Mutating a nanobody against a helix-turn-helix protein

The target is a DNA-binding helix-turn-helix protein from Mobiluncus mulieris.

Target sequence: MGRHKPITEAATKDALAILGGQVRTARTNQQWSRAQLAALAGCSPRTIASLETGSPTVSIGTAIEVMRVLGIPLFGTDDPVSLARLKASTERYVALLPARVHAKTKLDNDF

Starting nanobody, numbered sequentially along the chain: QVQLQESGGGLVQAGGSLRLSCAASERISSFIAMGWFRQAPGREREFLAQIVTSTGSTYYAESVKDRTTISRDNAKNTVYLEMNNLNADDTGIYFCAAYRPSSSNPGGGFRYWGQGTQVTVSS

Predicted starting complex, target first:
């Protein structure tokens, strides 16, 4: 079952374009070819080109790894130690969440 | 401060091989990549090879890829360059370099460099 996924929300398109521009700018400043960056990030040069044009089809894992390799800040953090600290904080909060969310409350009908 | 020290340079006969070593003052896993460059007299510094320290994935300049190998030994904090079938054009100073990203200057390039080791290819 094939799936077409148009991205029509302007803010989403803007975010993808901004991310792609940051990648292209950082790569260009380093004077790296797309192939060289792809080797560093463990992906293909075609994937780098797609990311740079704001394509919604690049996996989030790949996009994040490219940003990490280039030194583009992740979640407002400046280094791996700060990122690990944020991860630990997030995991502690998630551990407080219920295992599942219930859709309705059982009503008492005992007489 | 990060220190990189190249060794293994010297005089090599044409058709021969070289093996260079680069020892780092800290664990090489602290860098995303390490690489080798060279500079012939009167020319700009030329990229040769790089290795991703965590995965061992390599990337080579097209002009040398058929006869060049970069490798690393994480336990020894060392990166190596082997190049075969040397000719006079391979004469120059060979530099080890390391890359670590900086959020204040994304894509700012290899910023850590060794002093270089001279390789001279004789006829």
């Amino acid at each position: 079952m094939g799936r077409h996924k148009p991205i029509t929300e302007a803010a989403t398109k803007d975010a993808l374009a901004i991310l792609g521009g940051q990648v292209r700018t950082a790569r260009t400043n380093q004077q790296w070819s797309r192939a060289q960056l792809a080797a560093l990030a463990g992906c293909s040069p075609r994937t780098i080109a797609s990311l740079e044009t704001g394509s919604p089809t690049v996996s989030i894992g790949t996009a994040i790894e490219v940003m990490r390799v280039l030194g583009i800040p992740l979640f407002g953090t400046d280094d791996p130690v700060s990122l690990a600290r944020l991860k630990a904080s997030t995991e502690r909060y998630v551990a407080l969440l219920p295992a599942r969310v219930h859709a309705k409350t059982k009503l008492d009908n005992d007489f | 401060q990060v220190q990189l020290q190249e060794s293994g340079g010297g005089l090599v006969q044409a058709g021969g091989s070289l093996r260079l070593s680069c020892a780092a003052s800290e664990r090489i896993s602290s860098f995303i990549a390490m690489g080798w460059f060279r500079q012939a007299p009167g020319r700009e510094r030329e990229f040769l090879a790089q290795i991703v320290t965590s995965t061992g994935s390599t990337y080579y300049a097209e002009s040398v890829k058929d006869r060049t190998t970069i490798s690393r030994d994480n336990a020894k904090n060392t990166v190596y360059l082997e190049m075969n079938n040397l000719n006079a054009d391979d004469t120059g100073i060979y530099f080890c370099a390391a890359y670590r990203p900086s959020s204040s200057n994304p894509g700012g390039g290899f910023r850590y460099w060794g002093q270089g080791t001279q390789v001279t290819v004789s006829s």

Every structure and every change in binding described here is a computer prediction, not a measurement.

Round 1 makes S103->T in the nanobody's CDR3, where serine rests against the target's loop residues P73 and D78. The variant is predicted to behave much like the baseline, our best design so far, which stays in place. Threonine keeps these contacts and adds a hydrogen bond to the D78 backbone. An extra hydrogen bond need not pay, perhaps because it only replaces one with water.

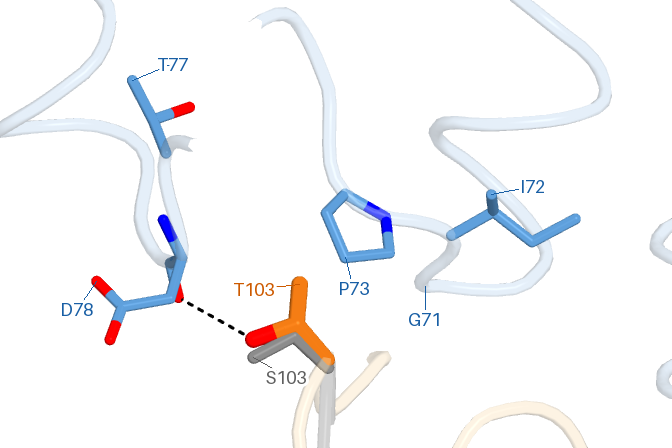
S103->T near target G71, P73 and D78, with the old side chain gray, the new one orange and the target blue. In every panel, a dashed line is a polar contact in that particular model; the text goes by what most predictions agree on, which may be fewer bonds.

Round 2 makes V52->I in CDR2, where valine packs against L40 on a target helix. At a quick pass, the mutation seems to hurt predicted binding, and it is dropped. Isoleucine still meets L40, while the binder's P101 and P106 pick up target V69 and I72. These contacts do not explain the loss, though the extra carbon may nudge a snug fit out of place.

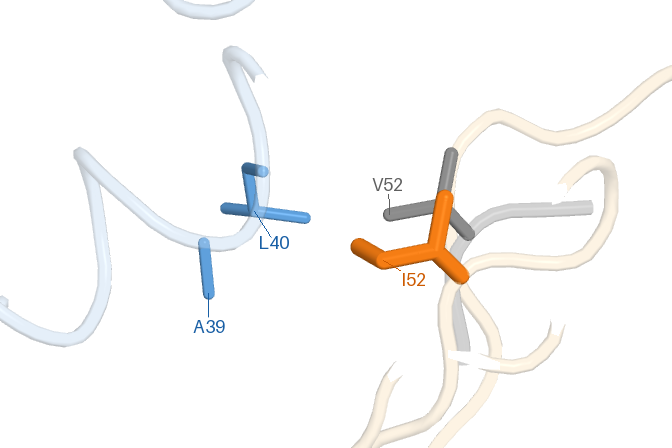
V52->I beside target A39 and L40.

Round 3 combines I32->R in CDR1 with G109->L in CDR3. The isoleucine lies against target V69, and the glycine backbone hydrogen-bonds to target Q30. Engineered into the baseline, the pair is predicted to loosen binding severely and is discarded. No reliable binding arrangement emerges, so we have no new contacts to read. A charge at a hydrophobic contact and bulk at a close backbone approach are both plausible causes.

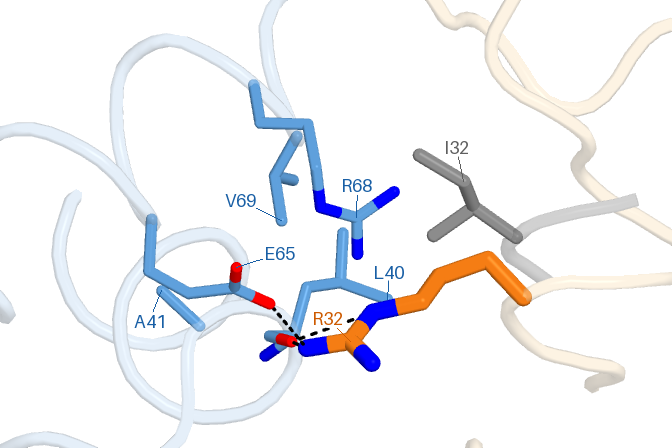
I32->R near target L40, E65, R68 and V69.

Round 4 pairs I32->Y, at the same V69 contact, with G107->L in CDR3, where glycine makes backbone hydrogen bonds to the main chain of target Q30 and L70. If these go into the binder, the target is expected to find it a far looser partner, so neither is kept. The placement of the nanobody becomes uncertain. Both side chains grow, and either could crowd the interface.

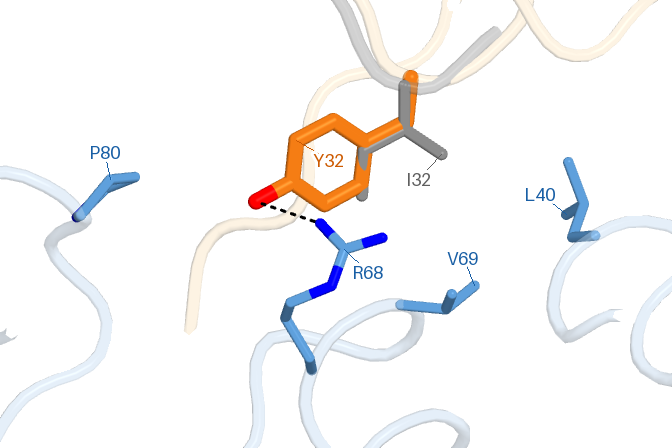
I32->Y near target L40, R68 and V69.

Round 5 makes G108->Y and G109->Q in CDR3. The first glycine grazes target Q30, and the second hydrogen-bonds to it through the backbone. Swapped into the baseline, the mutations greatly impair predicted binding and are set aside. No convincing complex forms in the model. Glycine allows tight turns and close approaches, and this stretch may need that freedom in at least one position.

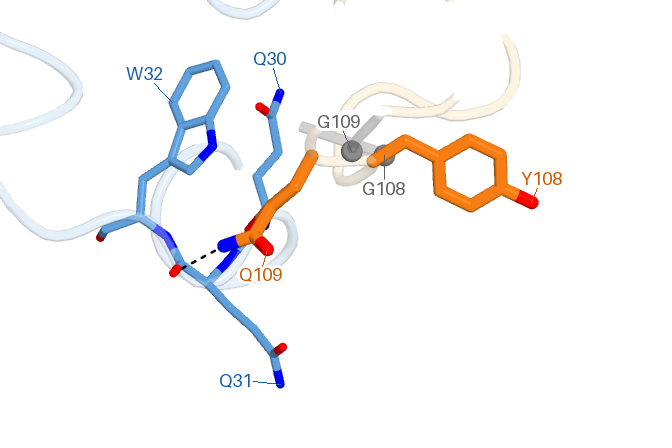
G108->Y and G109->Q beside target Q30, Q31 and W32.

Round 6 makes Y99->D and P101->V, both in CDR3. The tyrosine packs against target W32 and hydrogen-bonds to the V69 backbone, while the proline sits on target G71. Relative to the baseline, this is a much poorer predicted binder, and we leave it behind. It has no dependable docking position. Aspartate removes a ring and valine changes the loop's constraints, but we cannot separate their effects.

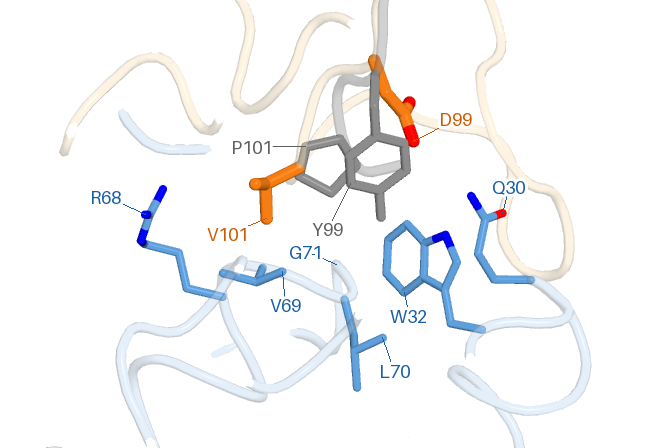
Y99->D and P101->V, laid onto the earlier design's pose, near target W32, V69 and G71.

Round 7 makes Y99->E alone, again changing the residue that touches target W32 and V69. The variant is modelled as a badly compromised binder, with no settled position on the target, and the baseline stands. Here the cause is a single residue. Glutamate offers no ring to W32 and, when charged, cannot donate a hydrogen bond to a backbone carbonyl, which probably accounts for the loss.

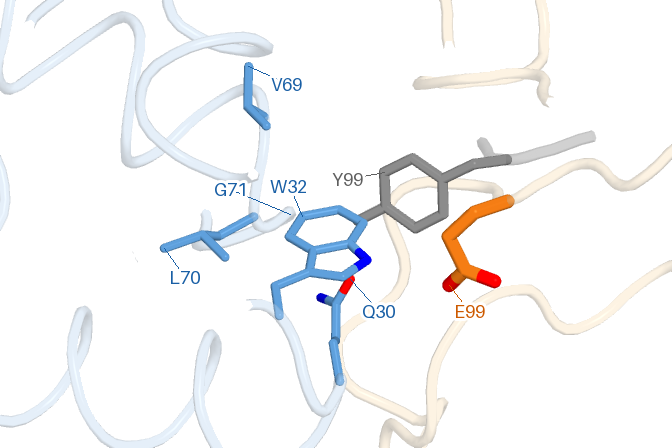
Y99->E near target Q30, W32 and V69.

Round 8 combines Y99->H, at that same site, with N105->W, at a CDR3 position lacking any steady target contact. On a quick look, the pair seems to help predicted binding, and it becomes the baseline. Histidine retains the W32 packing and the hydrogen bond to the V69 backbone, while W105 finds no lasting partner.

Elsewhere, the binder's Q50 shifts its hydrogen bond to the backbone of target Q36, P101 reaches V69, and the S103 backbone bonds to D78. The binder's P106 loses G71, and G107 loses its bond to Q30. A smaller ring that can still donate a hydrogen bond may let CDR3 settle differently, although this round cannot credit either mutation alone.

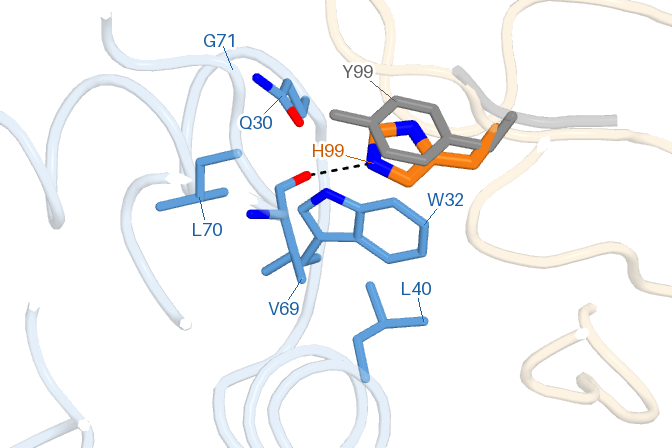
Y99->H near target W32, L40 and V69.

Round 9 makes I32->V and, in CDR3, F110->L. The old residues pack against target V69 and W32, respectively. Built into the baseline, the mutations sharply weaken computed binding and are not retained. The model cannot place the binder with confidence. Both replacements are hydrophobic but smaller, so lost reach or the missing aromatic ring may be responsible.

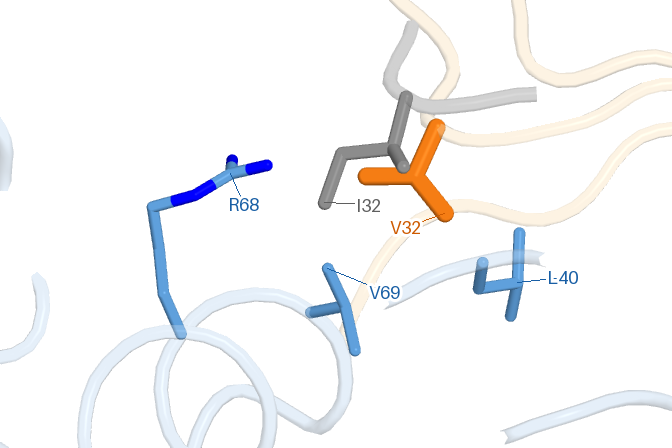
I32->V near target L40, R68 and V69.

Round 10 makes G109->L by itself, where glycine now lightly brushes target Q30 and W32. Given this mutation, the target is predicted to find the binder a far looser partner, and the baseline is unchanged. No trustworthy complex emerges. Notice that a residue with faint contacts can still matter greatly: this position probably needs the small size or backbone freedom of glycine. Leucine here could also have sufficed for the loss in round 3.

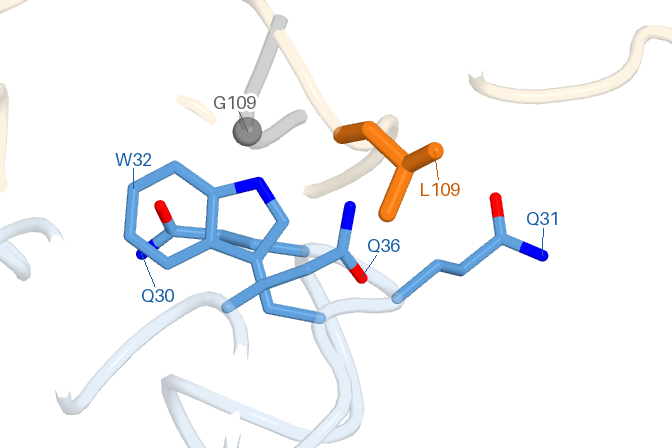
G109->L near target Q30, Q31 and W32.

Round 11 makes P101->A, where proline lies against target V69 and G71. Swapped in, the mutation boosts predicted binding and joins the baseline. Alanine only skims target R68, V69 and G71, but the binder's W105 now packs against G71 and P73, and Q50 against Q36. Removing the proline ring may relax CDR3 so that other residues sit better.

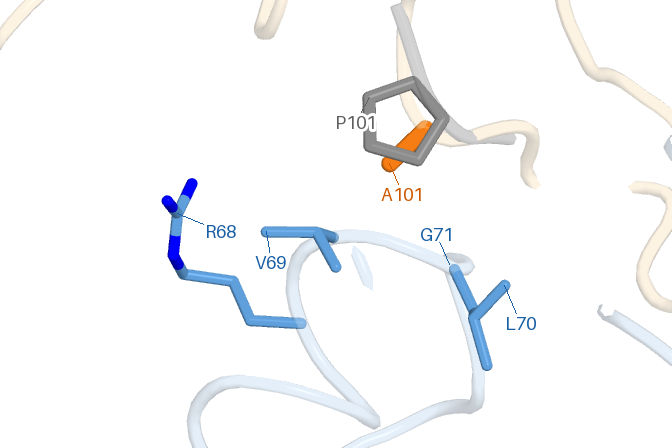
P101->A beside target R68, V69 and G71.

Round 12 pairs I32->F, at the contact with target V69, and G109->T, next to target Q30 and W32. Compared with the baseline, the result is a much poorer predicted binder, and it is dropped. Its docking is unresolved. Losing G109 could be enough to explain this, so we learn little about phenylalanine at position 32.

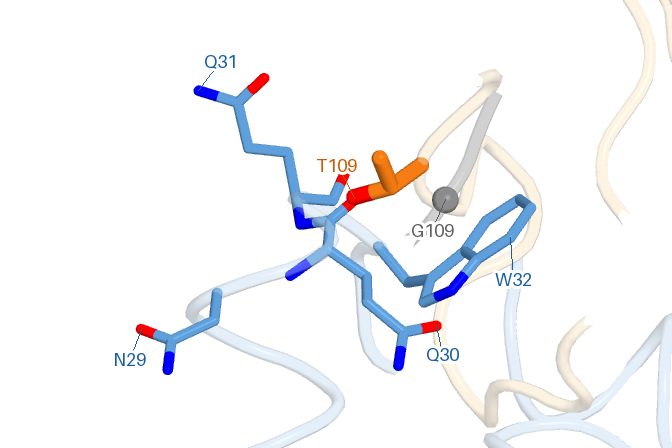
G109->T, laid onto the earlier design's pose, near target Q30, Q31 and W32.

Round 13 makes Q50->T in CDR2 together with A101->Y. The glutamine packs and hydrogen-bonds with target Q36, backbone included, while alanine skims target R68, V69 and G71. The variant behaves in the prediction as a severely compromised binder, with no clear placement, and is not kept. Threonine may be too short to reach Q36, or tyrosine too large for the space beside V69.

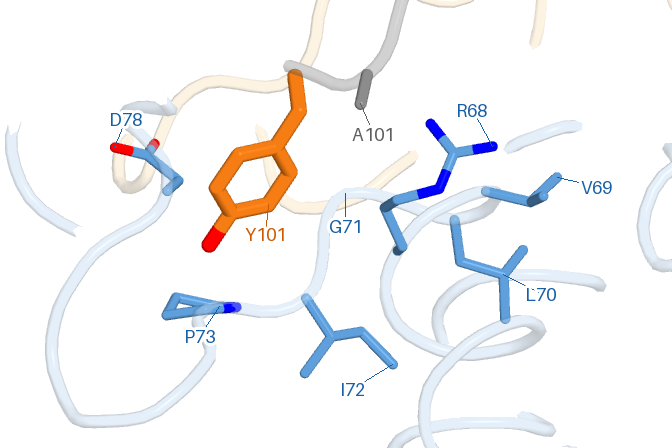
A101->Y near target R68, V69, G71 and P73.

Round 14 makes G108->A and G109->P. Both glycines lightly touch target Q30, and G109 also brushes W32. A quick pass suggests heavy damage to predicted binding, so we keep the baseline. The nanobody finds no reliable seat. Proline restricts the backbone and removes its amide hydrogen, making it a likely culprit, though alanine is not tested separately.

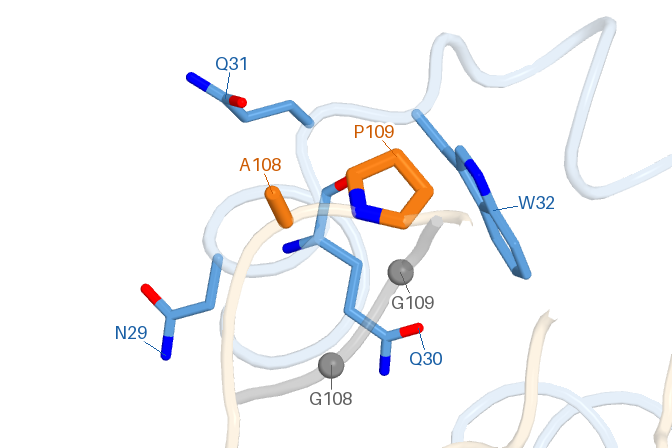
G108->A and G109->P near target N29, Q30 and W32.

Round 15 makes Y59->Q in CDR2, where tyrosine lies across A35, Q36 and A39 of a target helix. Introduced into the baseline, the mutation greatly loosens predicted binding and is discarded. The modelled complex is too uncertain to show new contacts. Alanines leave a shallow surface that a flat ring covers well, and flexible, polar glutamine probably cannot do that job.

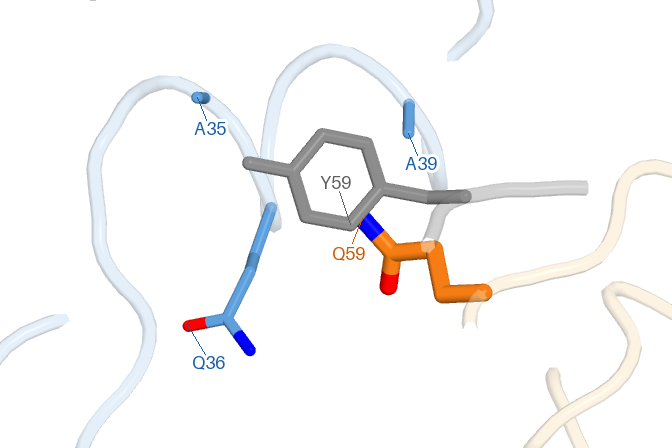
Y59->Q beside target A35, Q36 and A39.

Round 16 combines G108->S, where glycine grazes target Q30, with F110->W, where phenylalanine packs against target W32. With these in place, the target is expected to find the binder a tighter partner, and both enter the baseline. Serine lightly touches target N29, Q30 and Q31, and tryptophan keeps the W32 contact. The binder's S103 gains hydrogen bonds to the G71 backbone and to D78, plus packing on P73, while W105 loses target Q22, G71 and I72. The larger ring may cover W32 better, or serine may steady the turn; the two are not separated.

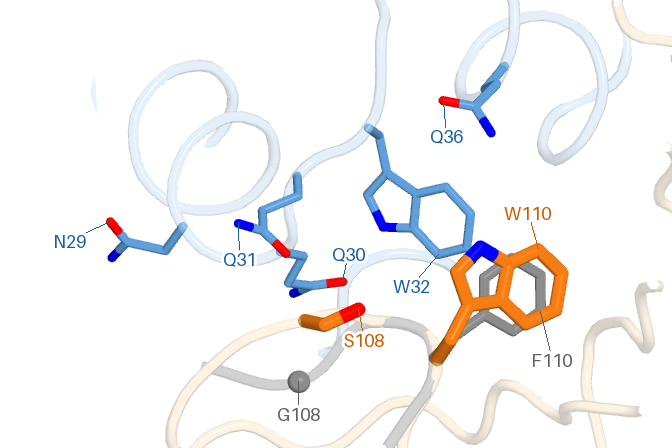
F110->W and G108->S near target N29, Q30, Q31 and W32.

Round 17 makes G109->S, where glycine now forms a backbone-to-backbone hydrogen bond with target Q30. Swapped into the baseline, the mutation strongly impairs computed binding and is not carried forward. Serine bonds to the Q30 backbone and packs against Q30 and W32, yet the binder's Q50 loses its packing on Q36 and S103 its backbone bond to G71. Even a small side chain here appears to unseat other parts of the interface.

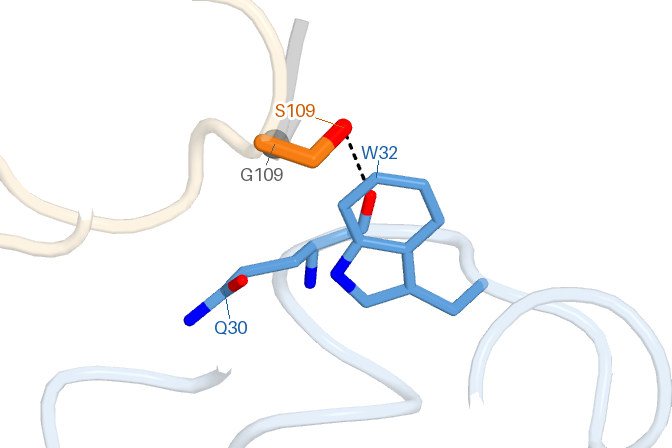
G109->S beside target Q30 and W32.

Round 18 makes W105->F, at a position again without a steady target contact, and G109->L, at the backbone bond to target Q30. Against the baseline, this is a far poorer predicted binder, and it is left out. No credible arrangement is found. Since G109->L was damaging alone, we cannot judge the phenylalanine.

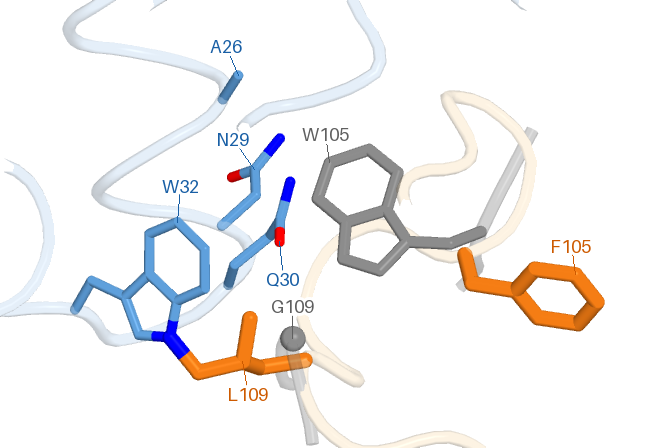
G109->L and W105->F near target N29, Q30 and W32.

Round 19 makes H99->Y, restoring the original residue where histidine packs against target W32 and bonds to the V69 backbone. The variant is predicted to behave as a heavily compromised binder, so histidine stays. Tyrosine keeps both interactions and reaches target L40, while the binder's I32 gains L40 and Q50 adds a hydrogen bond to Q36. However, G109 loses its backbone bond to Q30, and W110 loses W32. The larger ring seems to displace these neighbors, which supports histidine in this version of the loop.

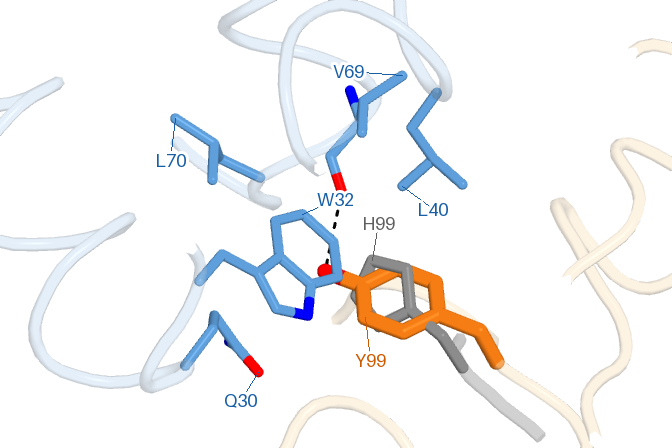
H99->Y near target Q30, W32, L40 and V69.

The best design overall comes from round 16 and carries Y99->H, P101->A, N105->W, G108->S and F110->W. Its interface is modelled with confidence, and its predicted binding is far better than that of the starting nanobody.

Final sequence: QVQLQESGGGLVQAGGSLRLSCAASERISSFIAMGWFRQAPGREREFLAQIVTSTGSTYYAESVKDRTTISRDNAKNTVYLEMNNLNADDTGIYFCAAHRASSSWPGSGWRYWGQGTQVTVSS

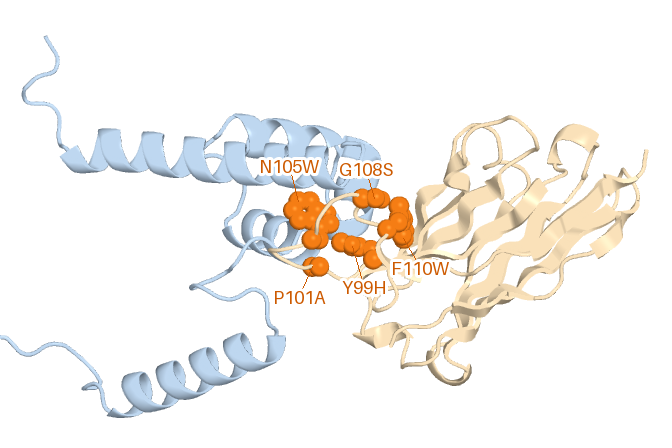
The whole final complex, with the target pale blue, the binder pale orange and the side chains that differ from the start as orange spheres.

What, then, does this target want? The predictions favor rings against its W32, supplied by the binder's H99 and W110, with the compact histidine also bonding to the V69 backbone. They favor glycine at binder position 109, close to the Q30 backbone, and alanine over proline at 101. Binder S103 holds the target loop around G71, P73 and D78, and threonine served about equally in the starting design.

On the target's helices, the predictions favor the flat ring of binder Y59 over A35, Q36 and A39, and valine over isoleucine at 52 against L40. The binder's Q50 at Q36 and I32 at V69 are sensible to retain, though neither is mutated alone. The changes to avoid are any side chain at 109, an acidic residue at 99, tyrosine at 99 in the final loop, and loss of the ring at 59. Above all, the predictions favor residues that let the whole interface sit well, since a mutation can gain contacts locally and still lose overall.